Designing a nanobody against thioredoxin

The target is thioredoxin: MGATKQTTDATFEQDVLKNDKPVLVDFWAPWCGPCKAVAPILDEIAQQYDGIEVIKLNTDENPMTSAKYGITGIPTLNVYVNGEVVKTLVGALPKPKLVRELQDYLA

The starting binder is a nanobody (VHH): EVQLVESGGGLVQAGESLRLSCAASGSAFNFFLAGWYRQPPGKQREGVAAISSRGIAGYAESVKGRFAISKANAKNTVYLQMNSLRPEDTAVYYCKVLRDSGGYWGQGTQVTVSS

Computed backbone of the complex, before any changes:
């Protein structure tokens, strides 16, 4: 898949928790300006690094999952490995910093 | 700081309804997400319903069609309308509110549904 994938409350377990690869989940909403600013950076990361999947979850439409993982604001990025959150990044970060923060899970 | 107080629990017969309330105190009520959770006797706490700041609701499969979450921002309150109650709905029900200052839990209210 070339583009980032979307998930929902109904599909999160299969798409994220049961995924064999690390998954970076982007918690976002259409009204969130900083979410839109980080989106192309996430597309680049998904394109450049095969070791991680990048999946988006719309917090307005998927409140059960968003509440389960304690999302207090957006954008929030959670890294899931074997069904567990191993890293949380809050806010829109520039690509060099984001790649540094994610380096343990890339490729 | 936000304090949450649940109310509306009690003992009811199967098939009856209850309405739970979760009132927030402190600063103005402005949440990113709110939800209801329950802990049945001897079991883990589980999610029941959640609502976004825009008012879009989601539900656990076991309660879809019977429970409805709503909010009244003017009253700093989140509600859970529970219809067609069953004995398996017996639990302590907890409210959770998520906002920029953090996540907050209420102390819980007991709901007991007898057959």
């Amino acid at each position: 898949m070339g583009a980032t994938k979307q998930t929902t409350d109904a599909t999160f377990e299969q798409d994220v928790l049961k995924n064999d690869k690390p998954v970076l989940v982007d918690f976002w909403a259409p009204w969130c300006g900083p979410c839109k600013a980080v989106a192309p950076i996430l597309d680049e990361i998904a394109q450049q690094y095969d070791g991680i999947e990048v999946i988006k979850l719309n917090t307005d439409e998927n409140p059960m999952t968003s509440a389960k993982y304690g999302i207090t604001g957006i954008p929030t990025l959670n890294v899931y490995v074997n069904g567990e959150v191993v890293k949380t990044l809050v806010g829109a970060l520039p690509k060099p910093k984001l790649v540094r923060e994610l380096q343990d899970y890339l490729a | 700081e936000v304090q949450l107080v649940e109310s509306g629990g009690g003992l009811v017969q199967a098939g009856e309804s209850l309405r739970l309330s979760c009132a927030a105190s402190g600063s103005a009520f402005n949440f990113f997400l709110a939800g209801w959770y329950r802990q049945p006797p001897g079991k883990q706490r589980e999610g029941v319903a959640a609502i976004s700041s825009r008012g879009i609701a989601g539900y656990a499969e076991s309660v879809k069609g019977r429970f409805a979450i709503s909010k009244a921002n003017a009253k700093n309150t989140v509600y859970l309308q529970m219809n067609s109650l069953r004995p398996e709905d017996t639990a302590v029900y907890y409210c959770k509110v998520l906002r920029d200052s953090g996540g907050y839990w209420g102390q819980g209210t007991q709901v007991t549904v007898s057959s």

The site spans the target's loop residues W31, T59 to E61 and G70 to I74, and its helical residues P63, M64, S66 and A67. Numbering runs sequentially along each chain, without an antibody scheme. None of these binders has been made or assayed, and all structures and outcomes are computed.

1. Q: With I56T, Y59D and S101G, is the binder predicted to attach better than the starting design? A: Yes, it attaches better in the model. In CDR2, I56 only rests against the target's D60, whereas T56 also hydrogen-bonds to that residue's backbone and reaches E61. Positions 59 and 101 make little or no contact. The new bond is a plausible cause, though not isolated, and all three mutations enter the running best.

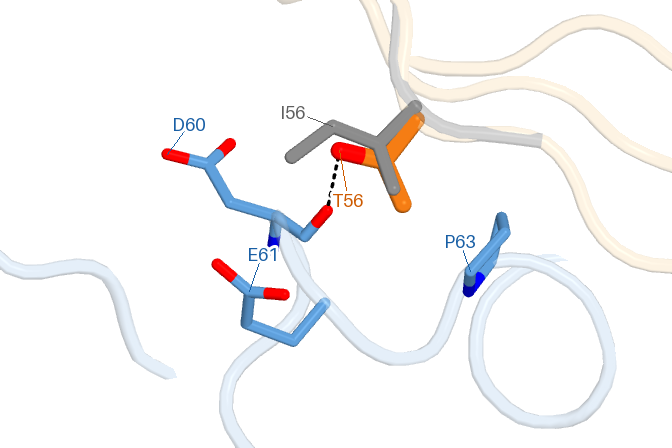
I56T beside the target's D60, E61 and P63, with the old side chain gray, the new one orange and target residues blue. Throughout, dashed lines are the polar contacts of just the one model drawn; the text counts only contacts that most of the models share.

2. Q: Does the F32Y, R54Q, R99F variant represent an improvement in predicted binding? A: No, a large regression. In CDR1, F32 lies against the target's W31, T59, I71, T72 and I74, but Y32 keeps only W31, perhaps because its hydroxyl suits this largely nonpolar patch poorly. Q54 loses W31, position 99 stays peripheral, and the binder's L33 and L98 shed contacts too. The running best stands.

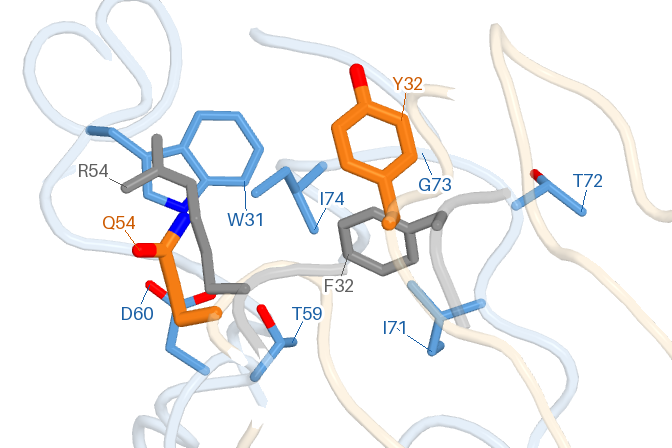
F32Y and R54Q with the target's W31, T59, D60 and I71 to I74.

3. Q: Is predicted binding stronger or weaker with T56I and R99E? A: Much weaker, so neither is kept. I56 has no hydroxyl and loses the hydrogen bond to the target's D60, while E99 reverses a charge at the rim, near T72. The binder's Y37 gains a bond to the target's A67 backbone, but L33 loses its contact with I71 and R54 its contact with W31.

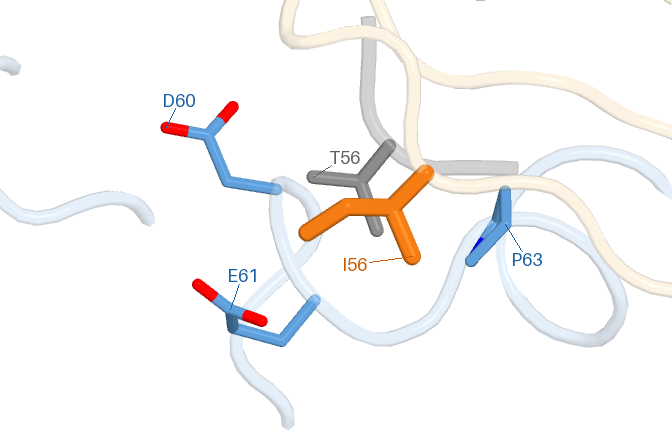
T56I near the target's D60, E61 and P63.

4. Q: If S52L, R54Y and D59S were made, would predicted binding suffer? A: Yes, badly, and the variant is dropped. No reliable bound arrangement emerges, leaving no new contacts to read. In the running best, S52 and R54 both sit against the target's D60, so a greasy leucine and the loss of a positive charge may be unwelcome beside that acid.

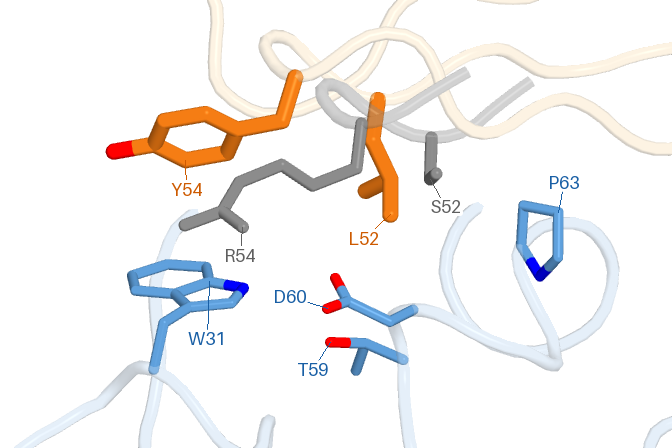
R54Y and S52L with the target's W31, T59, D60 and P63.

5. Q: Do F32L and S52Y do anything to predicted binding? A: Yes, they weaken it sharply, and the model cannot place the binder with confidence. One mutation shrinks the side chain facing the target's W31 and I74, and the other puts a large ring where serine meets D60. This variant alone cannot separate them, and the running best stays.

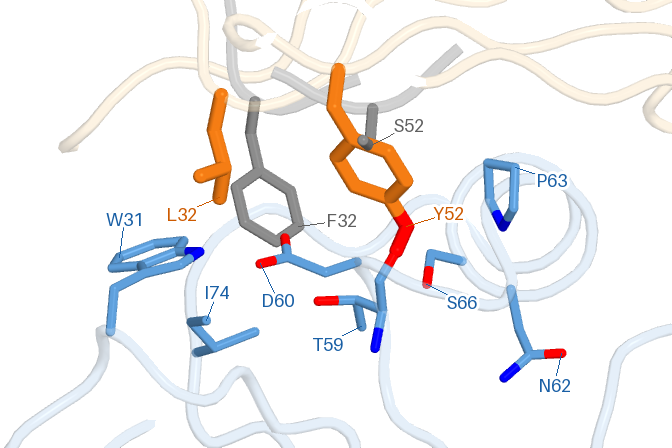
F32L and S52Y with the target's W31, T59, D60, P63 and I74.

6. Q: Were the binder to carry F32L and L98S, how would it fare against the running best? A: It is predicted to bind better, and becomes the running best. L32 trades the target's T59 for G73, keeping W31, I71, T72 and I74. In CDR3, S98 gives up A67 and G70 but keeps T72, and the binder's G101 now forms hydrogen bonds with T72, one of them backbone to backbone. Smaller side chains may let the loops settle closer. Since L32 works here, S52Y is the likelier culprit in variant 5.

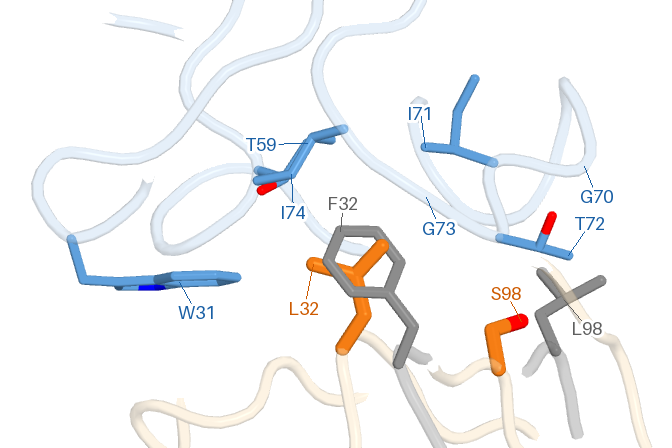
F32L and L98S with the target's W31, T59 and G70 to I74.

7. Q: After L32F, S98F and G101S, is the binder expected to attach better? A: No, far less well in the model, so none is kept. F32 regains the target's T59 and F98 reaches A67 and G70, but S101 merely grazes T72 and the hydrogen bonds there vanish. Extra nonpolar contact seems a poor substitute for that close backbone approach.

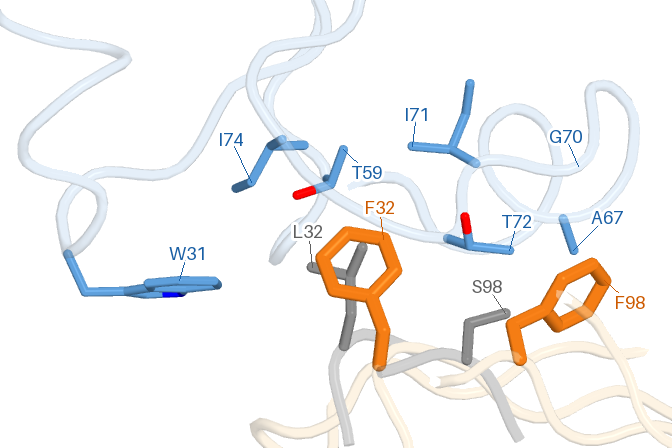
L32F and S98F with the target's W31, T59, A67, G70 to T72 and I74.

8. Q: Do T56Y and A57F improve predicted binding? A: No, they are a regression and are set aside. Y56 lies against the target's D60, E61 and P63 but lacks threonine's bond to the D60 backbone, presumably because its hydroxyl sits too far out. F57, like the alanine before it, hardly reaches P63.

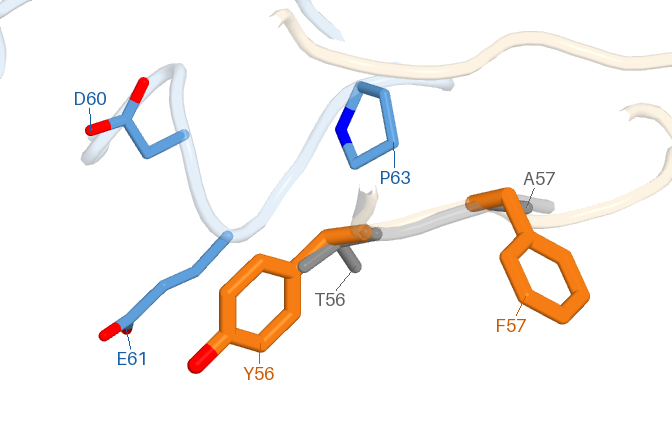
T56Y and A57F beside the target's D60, E61 and P63.

9. Q: Stronger or weaker: what is the prediction for L33P with R54H? A: Far weaker, with no dependable model of the complex, so the running best holds. L33 normally bridges the target's P63, S66 and I71. Proline would shorten that reach and constrain CDR1, while histidine is a shorter, mostly uncharged neighbor for the target's D60.

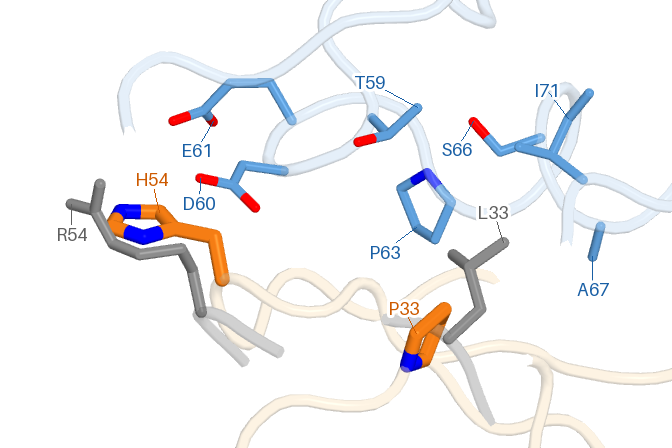
L33P and R54H laid onto the earlier design's pose, with the target's D60, P63, S66 and I71.

10. Q: Would predicted binding suffer under A50R and S53A? A: Yes, severely, and the pair is discarded. The binder finds no convincing position. In CDR2, A50 fits against the target's helical P63 and M64, where a long, charged arginine may have no room. S53 only brushes D60 to begin with.

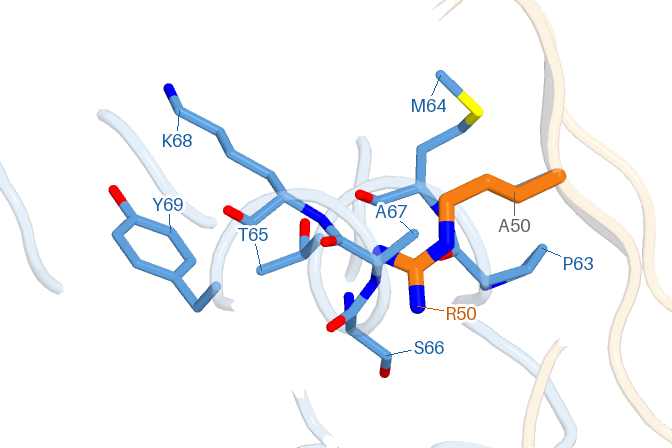
A50R laid onto the earlier design's pose, with the target's P63 to Y69.

11. Q: Do A50G and S53P have any effect on predicted binding? A: Yes, they weaken it greatly and are not kept. The bound arrangement is again uncertain. Glycine removes the methyl group that meets the target's P63 and M64, and proline may distort CDR2. Either could be responsible.

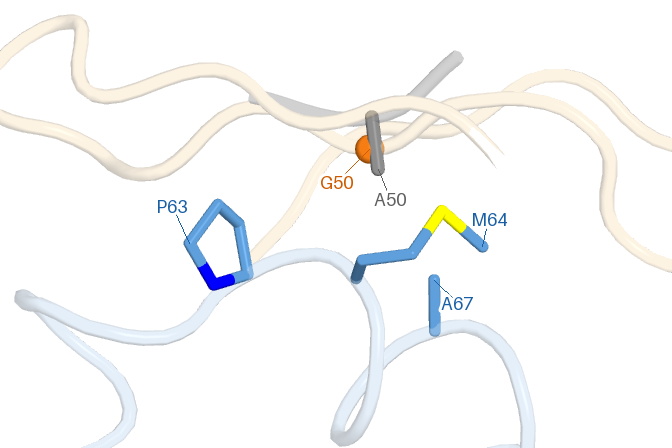
A50G beside the target's P63, M64 and A67.

12. Q: How would a binder with A50D, R54V and G101R compare with the running best? A: It is predicted to be far worse, with no trustworthy placement, and is dropped. Aspartate would put a charge against the target's nonpolar P63 and M64, valine removes the positive charge beside D60, and arginine adds bulk where G101 bonds to T72.

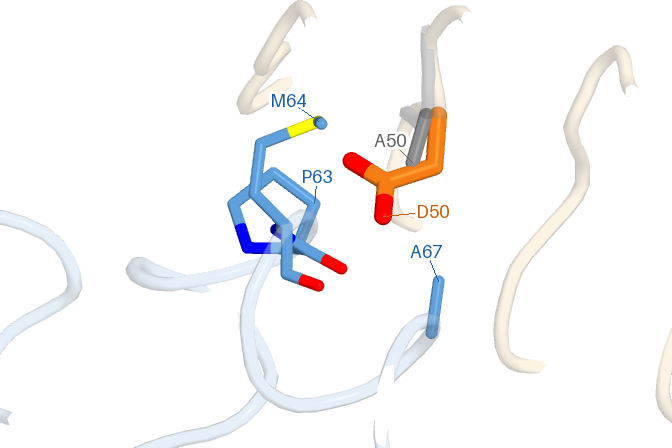
A50D laid onto the earlier design's pose, with the target's P63, M64 and A67.

13. Q: Does the model have the binder attaching better after I51Y, R54F and G58L? A: No, much less well, so the running best is unchanged. No clear binding position is found. I51 and G58 scarcely meet the target's helix, so enlarging them may disturb CDR2 itself, while F54 offers the target's D60 no polar partner.

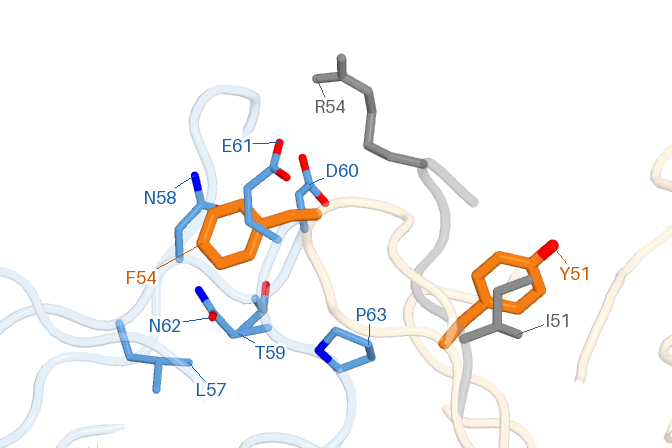
R54F and I51Y laid onto the earlier design's pose, with the target's L57 to P63.

14. Q: Is the R99Q, G102R variant an improvement in predicted binding? A: Yes, an improvement, and both mutations join the running best. These CDR3 positions only skim the target's T72, before and after, so the contacts do not explain the gain. In effect, a positive charge moves three places along the loop.

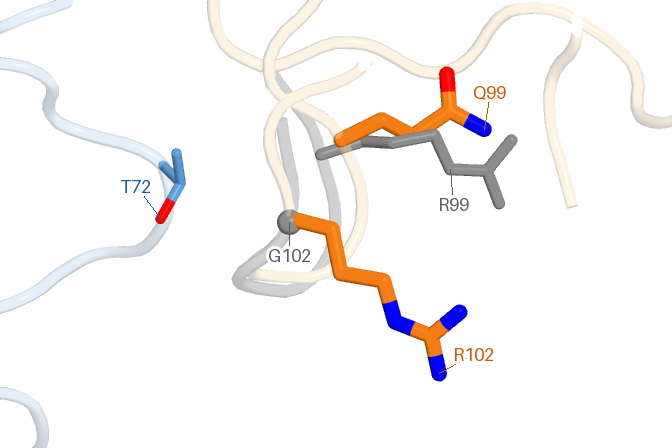
R99Q and G102R near the target's T72.

15. Q: Do D59Y and R102W make predicted binding stronger or weaker? A: Weaker, so neither is carried forward. Position 59 remains at the fringe of the target's M64 and position 102 at the fringe of T72, and the binder's R54 even gains a salt bridge with E61. The contacts leave the decline unexplained, though both mutations swap an exposed charge for an aromatic ring.

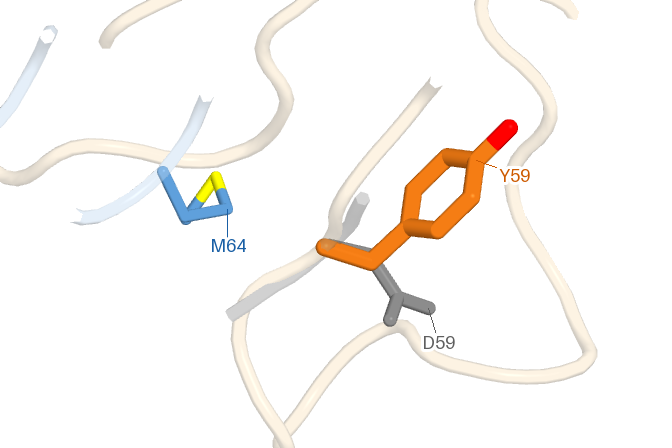
D59Y near the target's M64.

16. Q: If S52L and G103L were introduced, would predicted binding suffer? A: Yes, heavily, and both are rejected. The complex cannot be modelled reliably. In the running best, S52 hydrogen-bonds to the target's D60 backbone, which leucine's side chain cannot do, while G103 hardly meets T72. All three variants that enlarge position 52 fail to dock convincingly, though each carries other mutations.

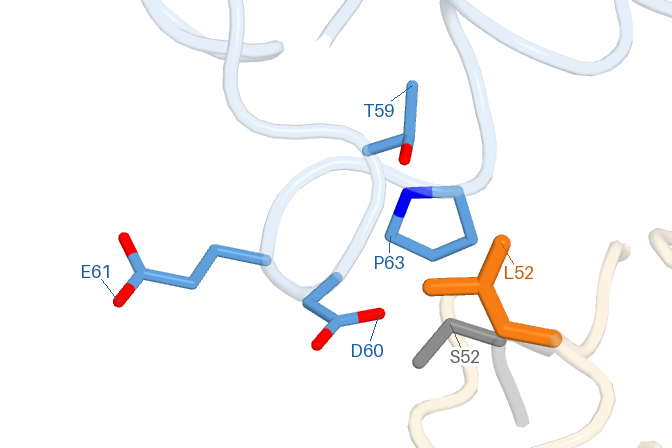
S52L with the target's T59, D60, E61 and P63.

The best design overall is variant 14, which carries F32L, I56T, Y59D, L98S, R99Q, S101G and G102R and is predicted, with a confidently modelled interface, to bind far better than the start: EVQLVESGGGLVQAGESLRLSCAASGSAFNFLLAGWYRQPPGKQREGVAAISSRGTAGDAESVKGRFAISKANAKNTVYLQMNSLRPEDTAVYYCKVSQDGRGYWGQGTQVTVSS

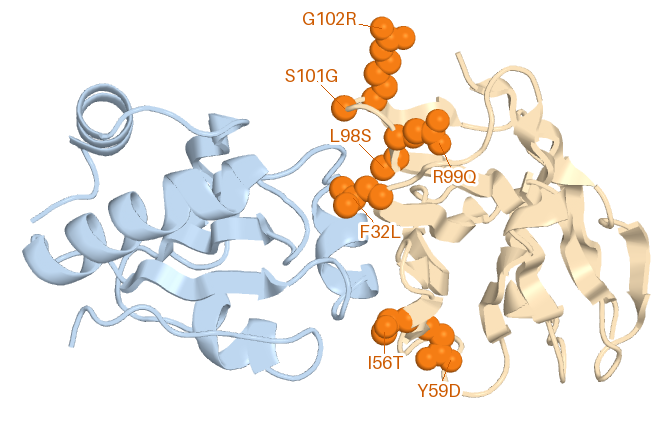
The final complex, with the target pale blue, the binder pale orange and side chains that differ from the start as orange spheres.

What does thioredoxin want from a binder here? The predictions favor modest nonpolar side chains on its hydrophobic patches. The binder's L32 covers W31 and I71 to I74, L33 spans P63, S66 and I71, and A50 fits against P63 and M64.

Around these, they favor polar groups that reach the target's backbone. S52 and T56 bond to that of D60, framework residue Y37 to that of A67, and S98 to that of I71, while G101 pairs its own backbone with T72. R54 adds a salt bridge to D60.

The predictions argue against bulk at 52 or 98, replacing A50, R54 or G101, proline at 33, tyrosine at 32, and giving up the small hydroxyl-bearing side chain at 56. Because every variant combines mutations, these preferences are inferred from patterns and are not isolated effects.